# Designing a minibinder for glutaredoxin

Target, glutaredoxin: MKAVVYSRDNCQWCDRVRQLFKSVDIKYIEYKYGVDYTKQEFQQEFGCDATFPQIQIDNKHIGGCKDTLHYLKTKNLI

Starting binder: HQPDEEEEEEDRLFQRFLIILRQLKRILRWLRENGGRNPDARRMYRQARRLYKQLLDQLEEFLDRQEQQ

The two are predicted to dock like this:
């Protein structure tokens, strides 16, 4: 399983998804806004109304923290 | 300050969900690896698995309410 997190600084929900992944032993790659990508790149990838964080699993757009938990739960990956 | 304290309390509740989730995963792993064919261990495994699934559902509900704020 390949998990990717698109995050930013000062982001409670980014902290929550990191903690979720650590608690269920899922390793992930993290890209940070302003360091690894721009706002334009984020909006082009996830939409102009997209919020932080955005999670991808196996190259599929999953959504935010709650969407990630739902996906992992329903796929019996945790 | 009440609002800051409430946000910290919500984060503590989230942390408590994750702590319990991790402990249930450890218990499930231990019972699978060490319980063998013991009927008591099999019953405990089924009970812990039910609690784990219920906890996942409750955590999802908690996160859903937090996102709506």
């Amino acid at each position: 399983m390949k998990a990717v997190v698109y995050s930013r600084d000062n982001c409670q929900w980014c902290d929550r998804v990191r903690q979720l992944f650590k608690s269920v032993d899922i390793k992930y790659i993290e890209y940070k806004y302003g360091v690894d990508y721009t706002k334009q790149e984020f909006q082009q990838e996830f939409g102009c109304d997209a919020t932080f964080p955005q999670i991808q699993i196996d190259n599929k757009h999953i959504g935010g923290c709650k969407d990630t938990l739902h996906y992992l739960k329903t796929k019996n990956l945790i | 300050h009440q609002p800051d304290e409430e946000e910290e309390e919500e984060d503590r509740l989230f942390q408590r969900f994750l702590i319990i989730l991790r402990q249930l995963k450890r218990i499930l792993r231990w019972l699978r690896e060490n319980g063998g064919r013991n009927p008591d261990a099999r019953r405990m495994y089924r009970q812990a698995r039910r609690l784990y699934k219920q906890l996942l559902d409750q955590l999802e509900e908690f996160l859903d309410r937090q996102e709506q704020q």

All structures and binding outcomes here are computational predictions, not measurements.

## Round 1: lysine 25 to glutamate, leucine 59 to tyrosine, glutamate 60 to asparagine

Q: True or false: these binder changes strengthen predicted binding.

A: False; it is predicted to be far weaker. Originally, Lys25 in the first helix touches target Val24, while in the second, Leu59 meets target Leu69 and Glu60 bonds with target His70 and Lys73. The variant cannot be placed reliably, so its contacts are unknown. The parent sequence, meaning the best design so far, stays unchanged.

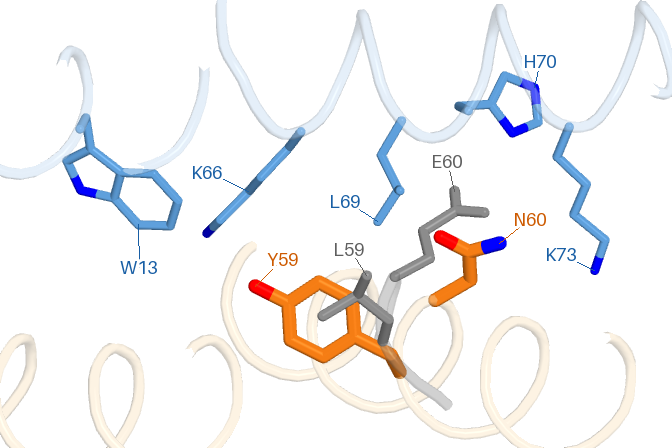
Glutamate 60 to asparagine and leucine 59 to tyrosine near target Leu69, His70 and Lys73, with old side chains gray, new ones orange and target residues blue. Only one of the repeated predictions is pictured each time, with dashes for its possible hydrogen bonds; some don't hold up in repeat predictions, and the text doesn't count them.

## Round 2: lysine 25 to glutamate, leucine 56 to tyrosine, aspartate 57 to phenylalanine

Q: Is this variant predicted to bind less well than the parent sequence?

A: Yes, much weaker binding is predicted. The binder shifts, and Glu25 trades target Val24 for Ile78. In the second helix, Tyr56 leaves target Ile78, and uncharged Phe57 forfeits the salt bridge to target Lys73.

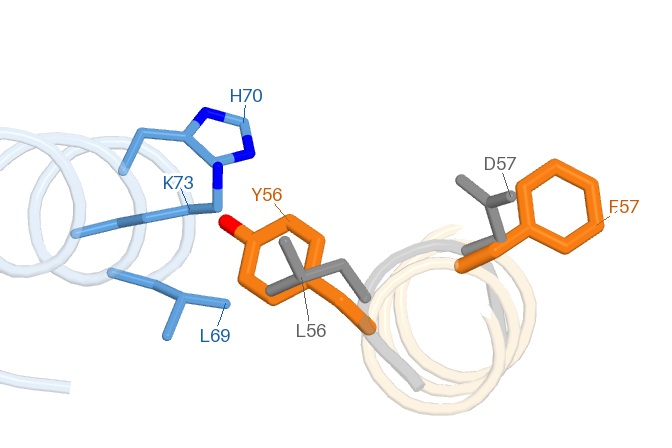
Leucine 56 to tyrosine and aspartate 57 to phenylalanine near target His70 and Lys73, old binder superimposed.

## Round 3: aspartate 11 to glutamine, phenylalanine 14 to tryptophan, leucine 21 to isoleucine, glutamine 68 to glutamate

Q: How would you characterise predicted binding?

A: Improved; this becomes the parent sequence. In the first helix, Gln11 replaces a salt bridge to target Arg16 with hydrogen bonds to Arg16 and Gln19. The larger Trp14 reaches target Leu20 and Cys65 and adds hydrogen bonding, while Ile21 only grazes target Val24. Tail position 68, previously unengaged, now lies against target Trp13 and bonds to the backbone of Cys65 and Lys66, whose amide groups suit a carboxylate. No single change can be credited.

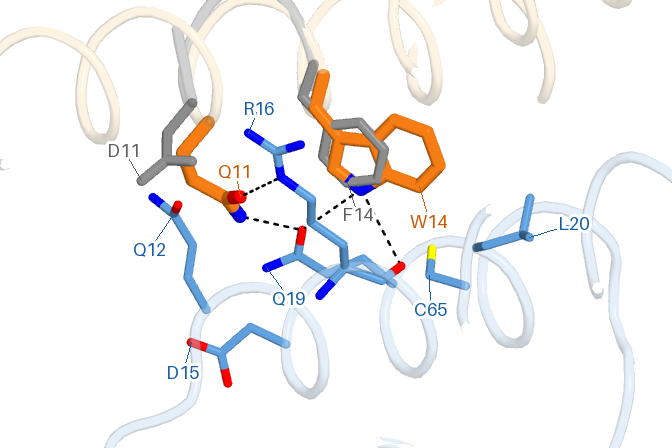
Phenylalanine 14 to tryptophan and aspartate 11 to glutamine near target Arg16, Gln19, Leu20 and Cys65.

## Round 4: glutamine 2 to serine, tyrosine 52 to phenylalanine, leucine 56 to tyrosine, leucine 63 to methionine

Q: Is the predicted effect on affinity positive, negative or null?

A: Negative. Position 2 stays clear of the target, and Phe52 and Met63 in the second helix largely preserve their packing. Tyr56 gains a hydrogen bond to target His70 but leaves Ile78, possibly a poor trade.

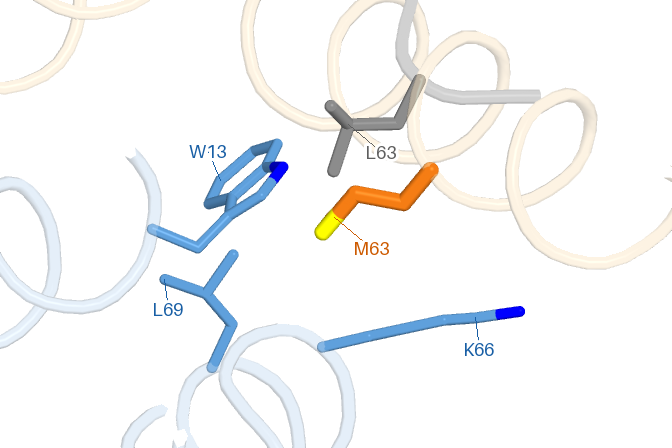
Leucine 63 to methionine near target Trp13, Lys66 and Leu69, old binder superimposed.

## Round 5: glutamine 11 to histidine, tyrosine 52 to isoleucine, glutamine 66 to leucine

Q: Is this variant expected to keep, gain or lose binding?

A: It is likely to lose some. His11 drops the bonds to target Arg16 and Gln19, and the smaller Ile52 scarcely reaches target Ile78. In the tail, Leu66 still touches target Trp13, but its nonpolar side chain cannot bond to Arg16.

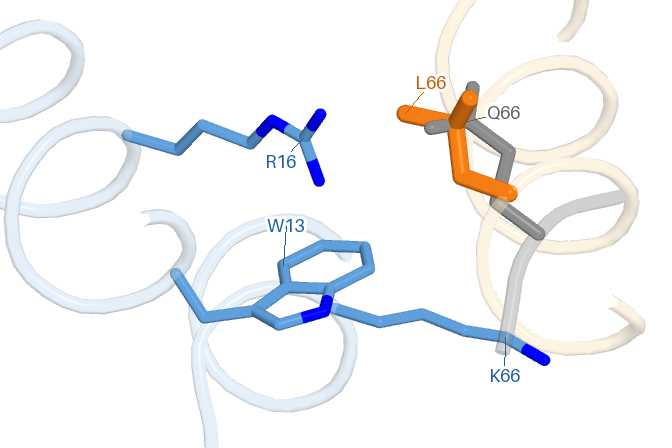
Glutamine 66 to leucine near target Trp13, Arg16 and Lys66.

## Round 6: glutamate 7 to valine, glutamate 10 to phenylalanine, glutamine 69 to lysine

Q: True or false: these changes strengthen predicted binding.

A: False; it is predicted to fall sharply. Early in the first helix, Phe10 gains packing against target Trp13 and Arg16, but Val7 loses a backbone bond to target Gln12. Terminal Lys69 gives up only faint contacts. Removing acids near the positive target Arg16 may be costly.

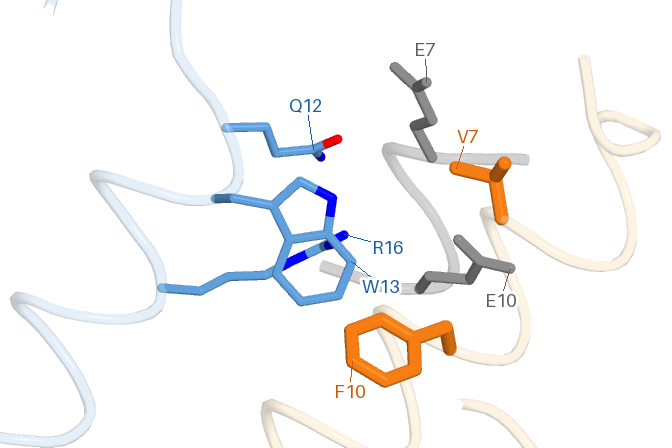
Glutamate 10 to phenylalanine and glutamate 7 to valine near target Gln12, Trp13 and Arg16.

## Round 7: tyrosine 52 to tryptophan, leucine 56 to phenylalanine, aspartate 64 to arginine

Q: Would this variant be expected to bind less well than the parent sequence?

A: Yes, far weaker binding is expected. Trp52 retains target Ile78, and Phe56 exchanges target Lys73 for Val24 and Leu69. These contacts do not explain the loss, though Arg64 puts a positive charge near target Lys66, which may repel it.

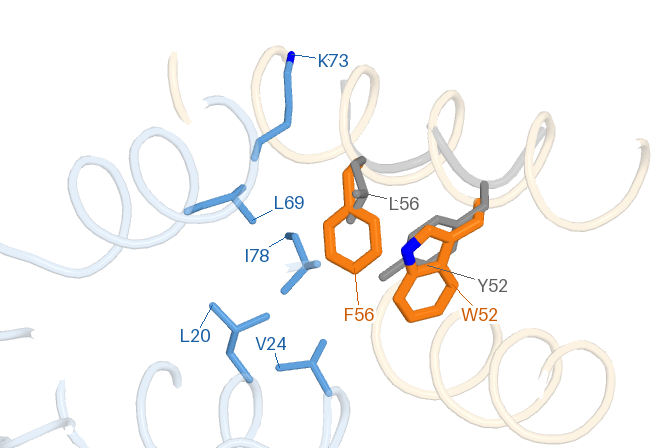
Leucine 56 to phenylalanine and tyrosine 52 to tryptophan near target Val24, Leu69 and Ile78.

## Round 8: tryptophan 14 to aspartate, glutamine 15 to serine, glutamate 68 to isoleucine

Q: How would you characterise predicted binding?

A: Severely impaired. Asp14 forms a salt bridge with target Arg16 but abandons the nonpolar Leu20 and Cys65. Ser15 loses a faint touch on target Gln19. Ile68, lacking a carboxylate to accept backbone hydrogen bonds, disengages entirely.

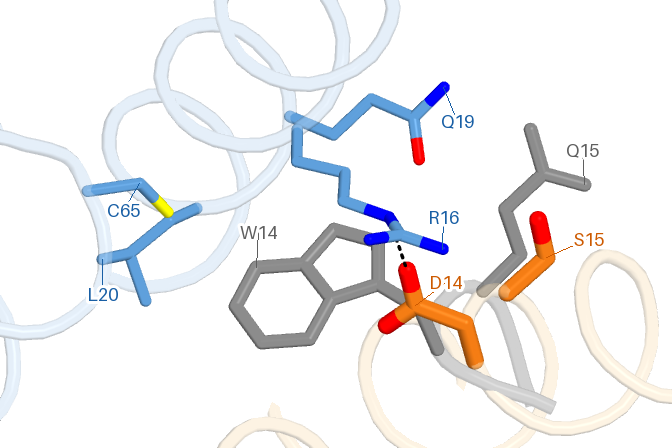
Tryptophan 14 to aspartate and glutamine 15 to serine near target Arg16, Gln19 and Leu20.

## Round 9: arginine 22 to valine, lysine 53 to arginine, leucine 63 to methionine, glutamate 67 to proline

Q: Is the predicted effect on affinity positive, negative or null?

A: Negative. Val22 in the first helix loses arginine's hydrogen bonds and its salt bridge to target Asp25. Arg53 in the second swaps a bond to target Asn76 for an unfavorable approach to Lys73. Met63 keeps its packing, and Pro67 keeps the tail's backbone bond to target Trp13.

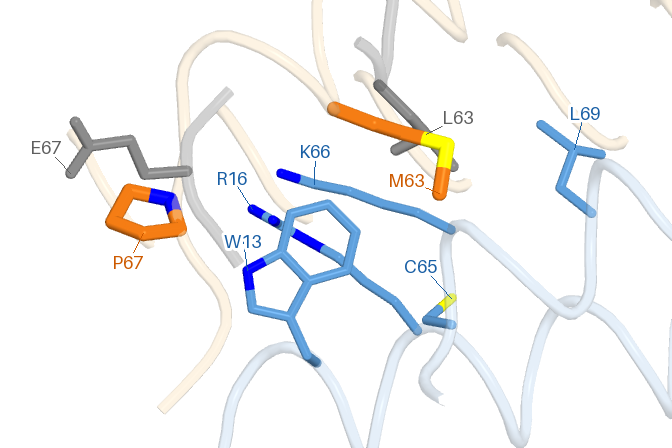
Leucine 63 to methionine and glutamate 67 to proline near target Trp13, Cys65 and Lys66.

## Round 10: aspartate 57 to arginine, leucine 63 to methionine, glutamine 66 to histidine

Q: Is this variant expected to keep, gain or lose binding?

A: A large loss is likely. Reversing the charge at position 57 removes the salt bridge to target Lys73, and His66 loses the bonds to target Arg16 and Lys66. Met63 adds contact with target Cys65, evidently too little to compensate.

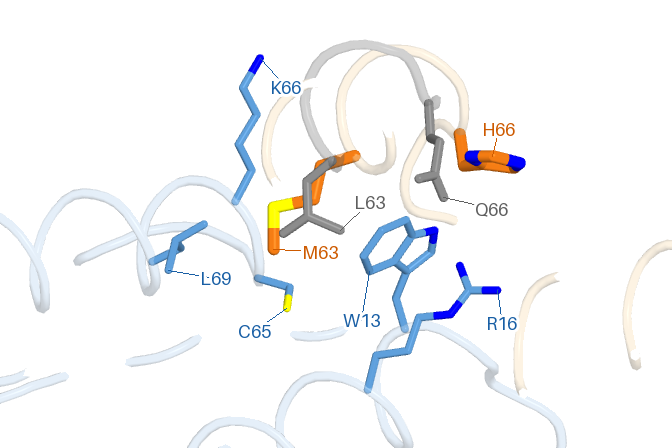
Leucine 63 to methionine and glutamine 66 to histidine near target Trp13, Arg16 and Lys66.

## Round 11: glutamate 67 to phenylalanine, glutamate 68 to tyrosine, glutamine 69 to phenylalanine

Q: True or false: this aromatic tail strengthens predicted binding.

A: False; it is predicted to weaken greatly. Phe67 trades its backbone bond to target Trp13 for contact with Lys66, Tyr68 loses glutamate's bonds to the target backbone, and Phe69 makes no lasting contact. Bulk seems a poor substitute for polar anchoring here.

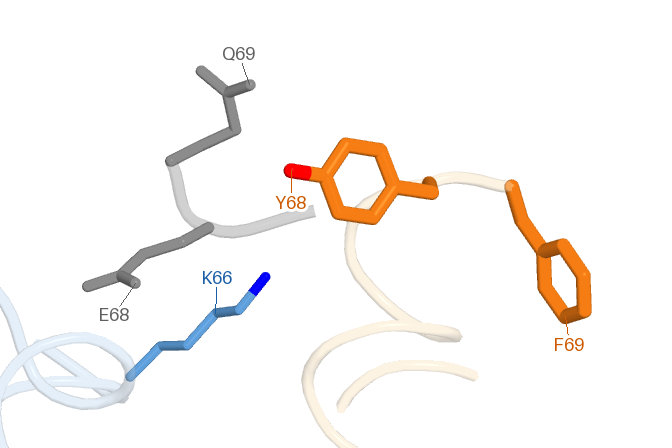
Glutamate 68 to tyrosine and glutamine 69 to phenylalanine near target Lys66, old binder superimposed.

## Round 12: aspartate 57 to glutamate, aspartate 64 to glutamate, glutamine 69 to lysine

Q: Is this variant predicted to bind less well than the parent sequence?

A: No, comparable binding is predicted, and the parent sequence stays. Glu57 preserves the charge and the salt bridge to target Lys73, while positions 64 and 69 remain peripheral. Lys69 being tolerated here suggests that the other changes drive the loss in round 6.

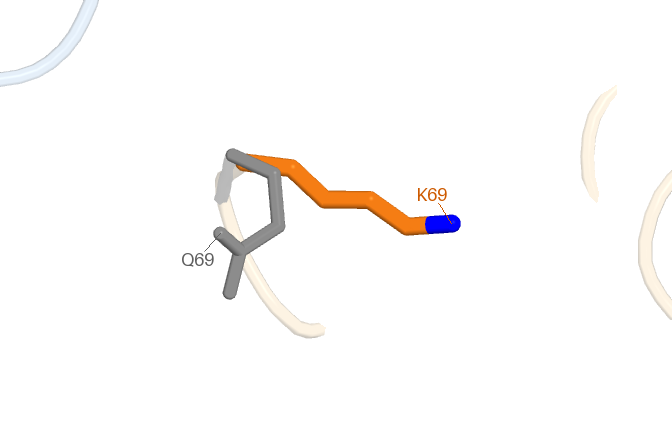
Glutamine 69 to lysine, with no target residue near enough to draw.

## Round 13: glutamate 7 to arginine, glutamate 8 to asparagine, glutamate 10 to alanine, glutamate 60 to methionine

Q: How would you characterise predicted binding?

A: Impaired. The first-helix changes alter few contacts but strip negative charge from near target Arg16. Met60 rests against target Leu69, His70 and Lys73, yet loses glutamate's hydrogen bond and salt bridge.

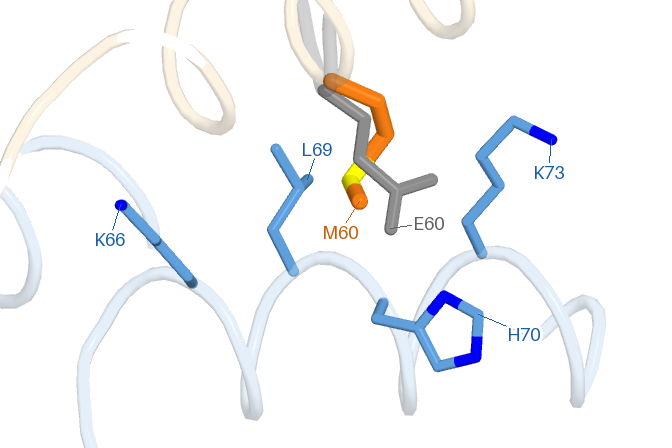
Glutamate 60 to methionine near target Leu69, His70 and Lys73.

## Round 14: tryptophan 14 to aspartate, lysine 53 to alanine, glutamate 60 to tyrosine

Q: Is the predicted effect on affinity positive, negative or null?

A: Strongly negative. Asp14 again pairs with target Arg16 while giving up tryptophan's broad packing. Ala53 cannot bond to target Asn76, and Tyr60 touches target His70 but loses the salt bridge to Lys73.

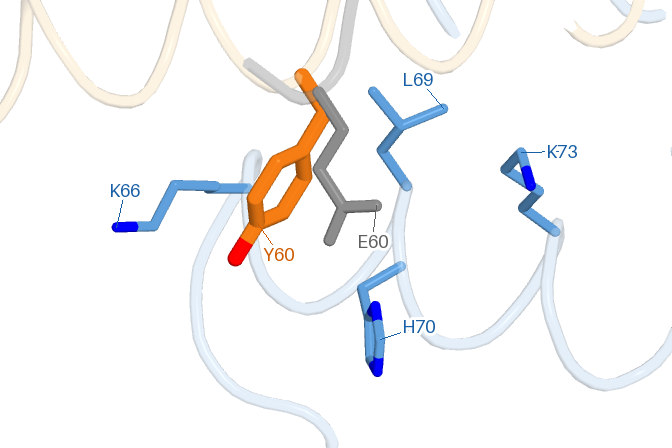
Glutamate 60 to tyrosine near target Lys66, Leu69, His70 and Lys73.

## Round 15: glutamine 11 to asparagine, leucine 56 to tyrosine, glutamate 68 to valine

Q: Is this variant expected to keep, gain or lose binding?

A: It is likely to lose a great deal. The shorter Asn11 keeps target Arg16 and switches from Gln19 to Gln12. Tyr56 again leaves target Ile78, and nonpolar Val68 releases the target backbone at Cys65 and Lys66.

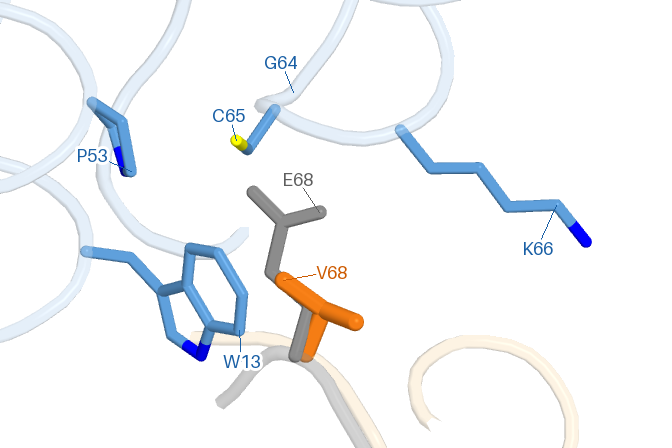
Glutamate 68 to valine near target Trp13, Gly64, Cys65 and Lys66.

## Round 16: lysine 25 to arginine, leucine 56 to tyrosine, glutamate 60 to aspartate

Q: True or false: these changes strengthen predicted binding.

A: False; it is predicted to weaken. Arg25 adds bonds to the backbone of target Val24 and Leu77, but the binder shifts. Tyr56 moves from target Lys73 and Ile78 to Leu69, and the shorter Asp60 leaves target His70 and Lys73 for Lys66. Reach may matter as well as charge.

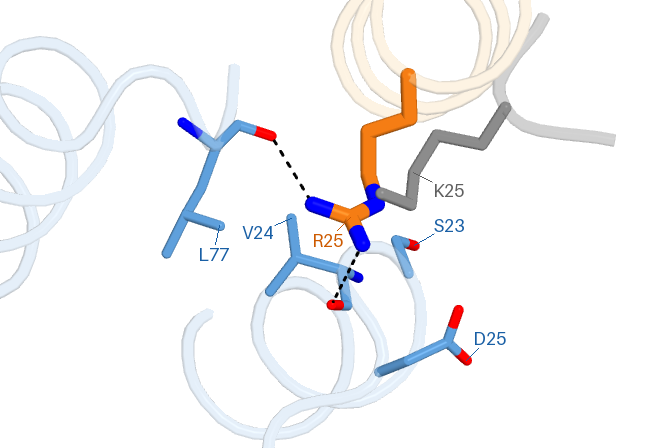
Lysine 25 to arginine near target Val24, Asp25 and Leu77.

## Round 17: glutamine 11 to methionine, leucine 18 to asparagine, leucine 63 to glycine

Q: Would this variant be expected to bind less well than the parent sequence?

A: Yes, weaker binding is expected. Met11 touches target Arg16 without hydrogen bonding. Asn18 in the first helix gains a bond to target Ser23 but loses the nonpolar Leu20. Gly63, with no side chain, gives up most of leucine's packing against target Trp13, Lys66 and Leu69.

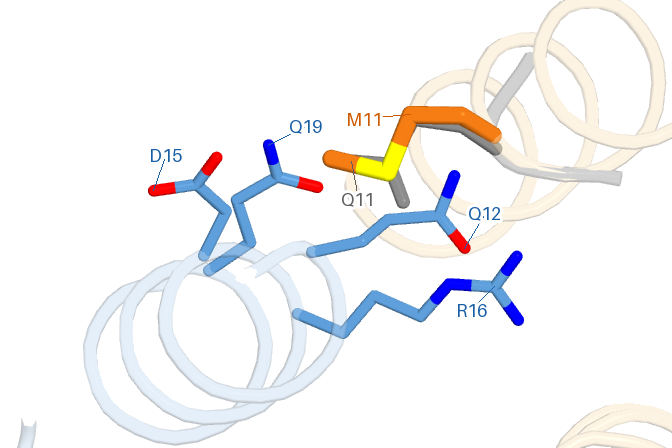
Glutamine 11 to methionine near target Asp15, Arg16 and Gln19.

## Round 18: leucine 56 to methionine, glutamate 60 to valine, glutamate 68 to tyrosine

Q: How would you characterise predicted binding?

A: Greatly impaired. Met56 keeps target Ile78 but leaves Lys73. Val60 loses the bonds to target His70 and Lys73, and Tyr68 leans on target Lys66 without bonding to its backbone. Losing these acidic anchors together plausibly explains the drop.

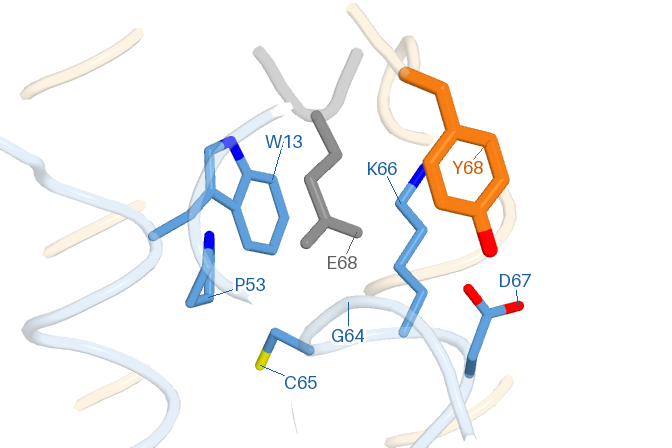
Glutamate 68 to tyrosine near target Trp13, Cys65 and Lys66.

## Round 19: lysine 25 to arginine, aspartate 40 to arginine, methionine 44 to glutamate

Q: Is the predicted effect on affinity positive, negative or null?

A: Positive, and these changes are kept. Arg25 retains contact with target Val24, bonds to its backbone and forms a salt bridge with target Asp25. Positions 40 and 44 in the second helix stay clear of the target, though indirect effects are possible. Arg25 is the likeliest contributor, which suggests that the other changes cause the loss in round 16.

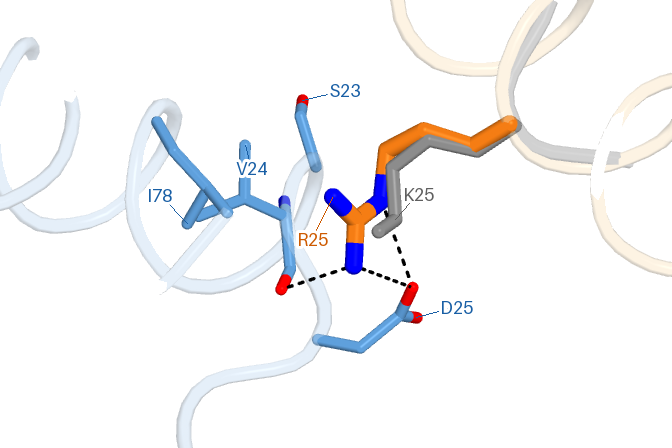
Lysine 25 to arginine near target Ser23, Val24 and Asp25.

## What glutaredoxin wants from a binder

The best design combines the changes of rounds 3 and 19 and is predicted to bind better than the starting binder.

Final binder: HQPDEEEEEEQRLWQRFLIIIRQLRRILRWLRENGGRNPRARREYRQARRLYKQLLDQLEEFLDRQEEQ

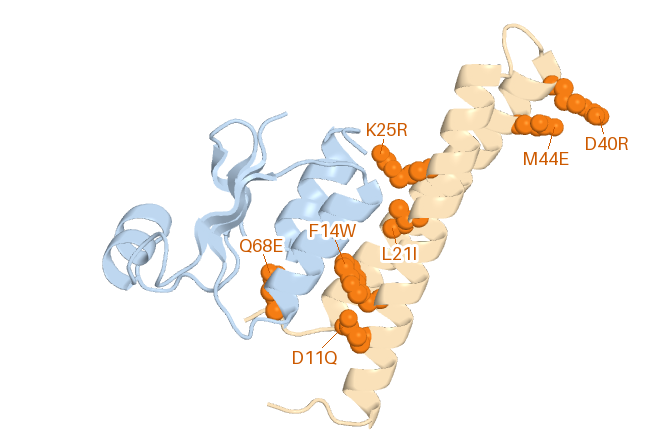
The final complex, with the target pale blue, the binder pale orange and side chains that differ from the start as orange spheres.

Since changes always come in groups, preferences at single positions are inferences. Along the binder's first helix, the predictions favor glutamine at 11 and 15 for hydrogen bonding around target Arg16 and Gln19, with tryptophan at 14 and leucine at 18 for packing. Arginines at 22, 25 and 29 suit the target's Ser23 to Asp25 stretch.

Along the second helix, they favor Tyr52 and leucines at 56, 59 and 63 against target Ile78, Leu69 and Trp13. Position 57 takes either acid for target Lys73, while 60 prefers glutamate, which also reaches His70. In the tail, Gln66 bonds to target Arg16, and Glu68 anchors to the backbone of target Cys65 and Lys66; every variant replacing Glu68 is predicted to bind far worse.

The predictions disfavor aromatic rings at 56, aspartate at 14, losing the acids at 57, 60 or 68, and adding positive charge near target Lys66 or Lys73.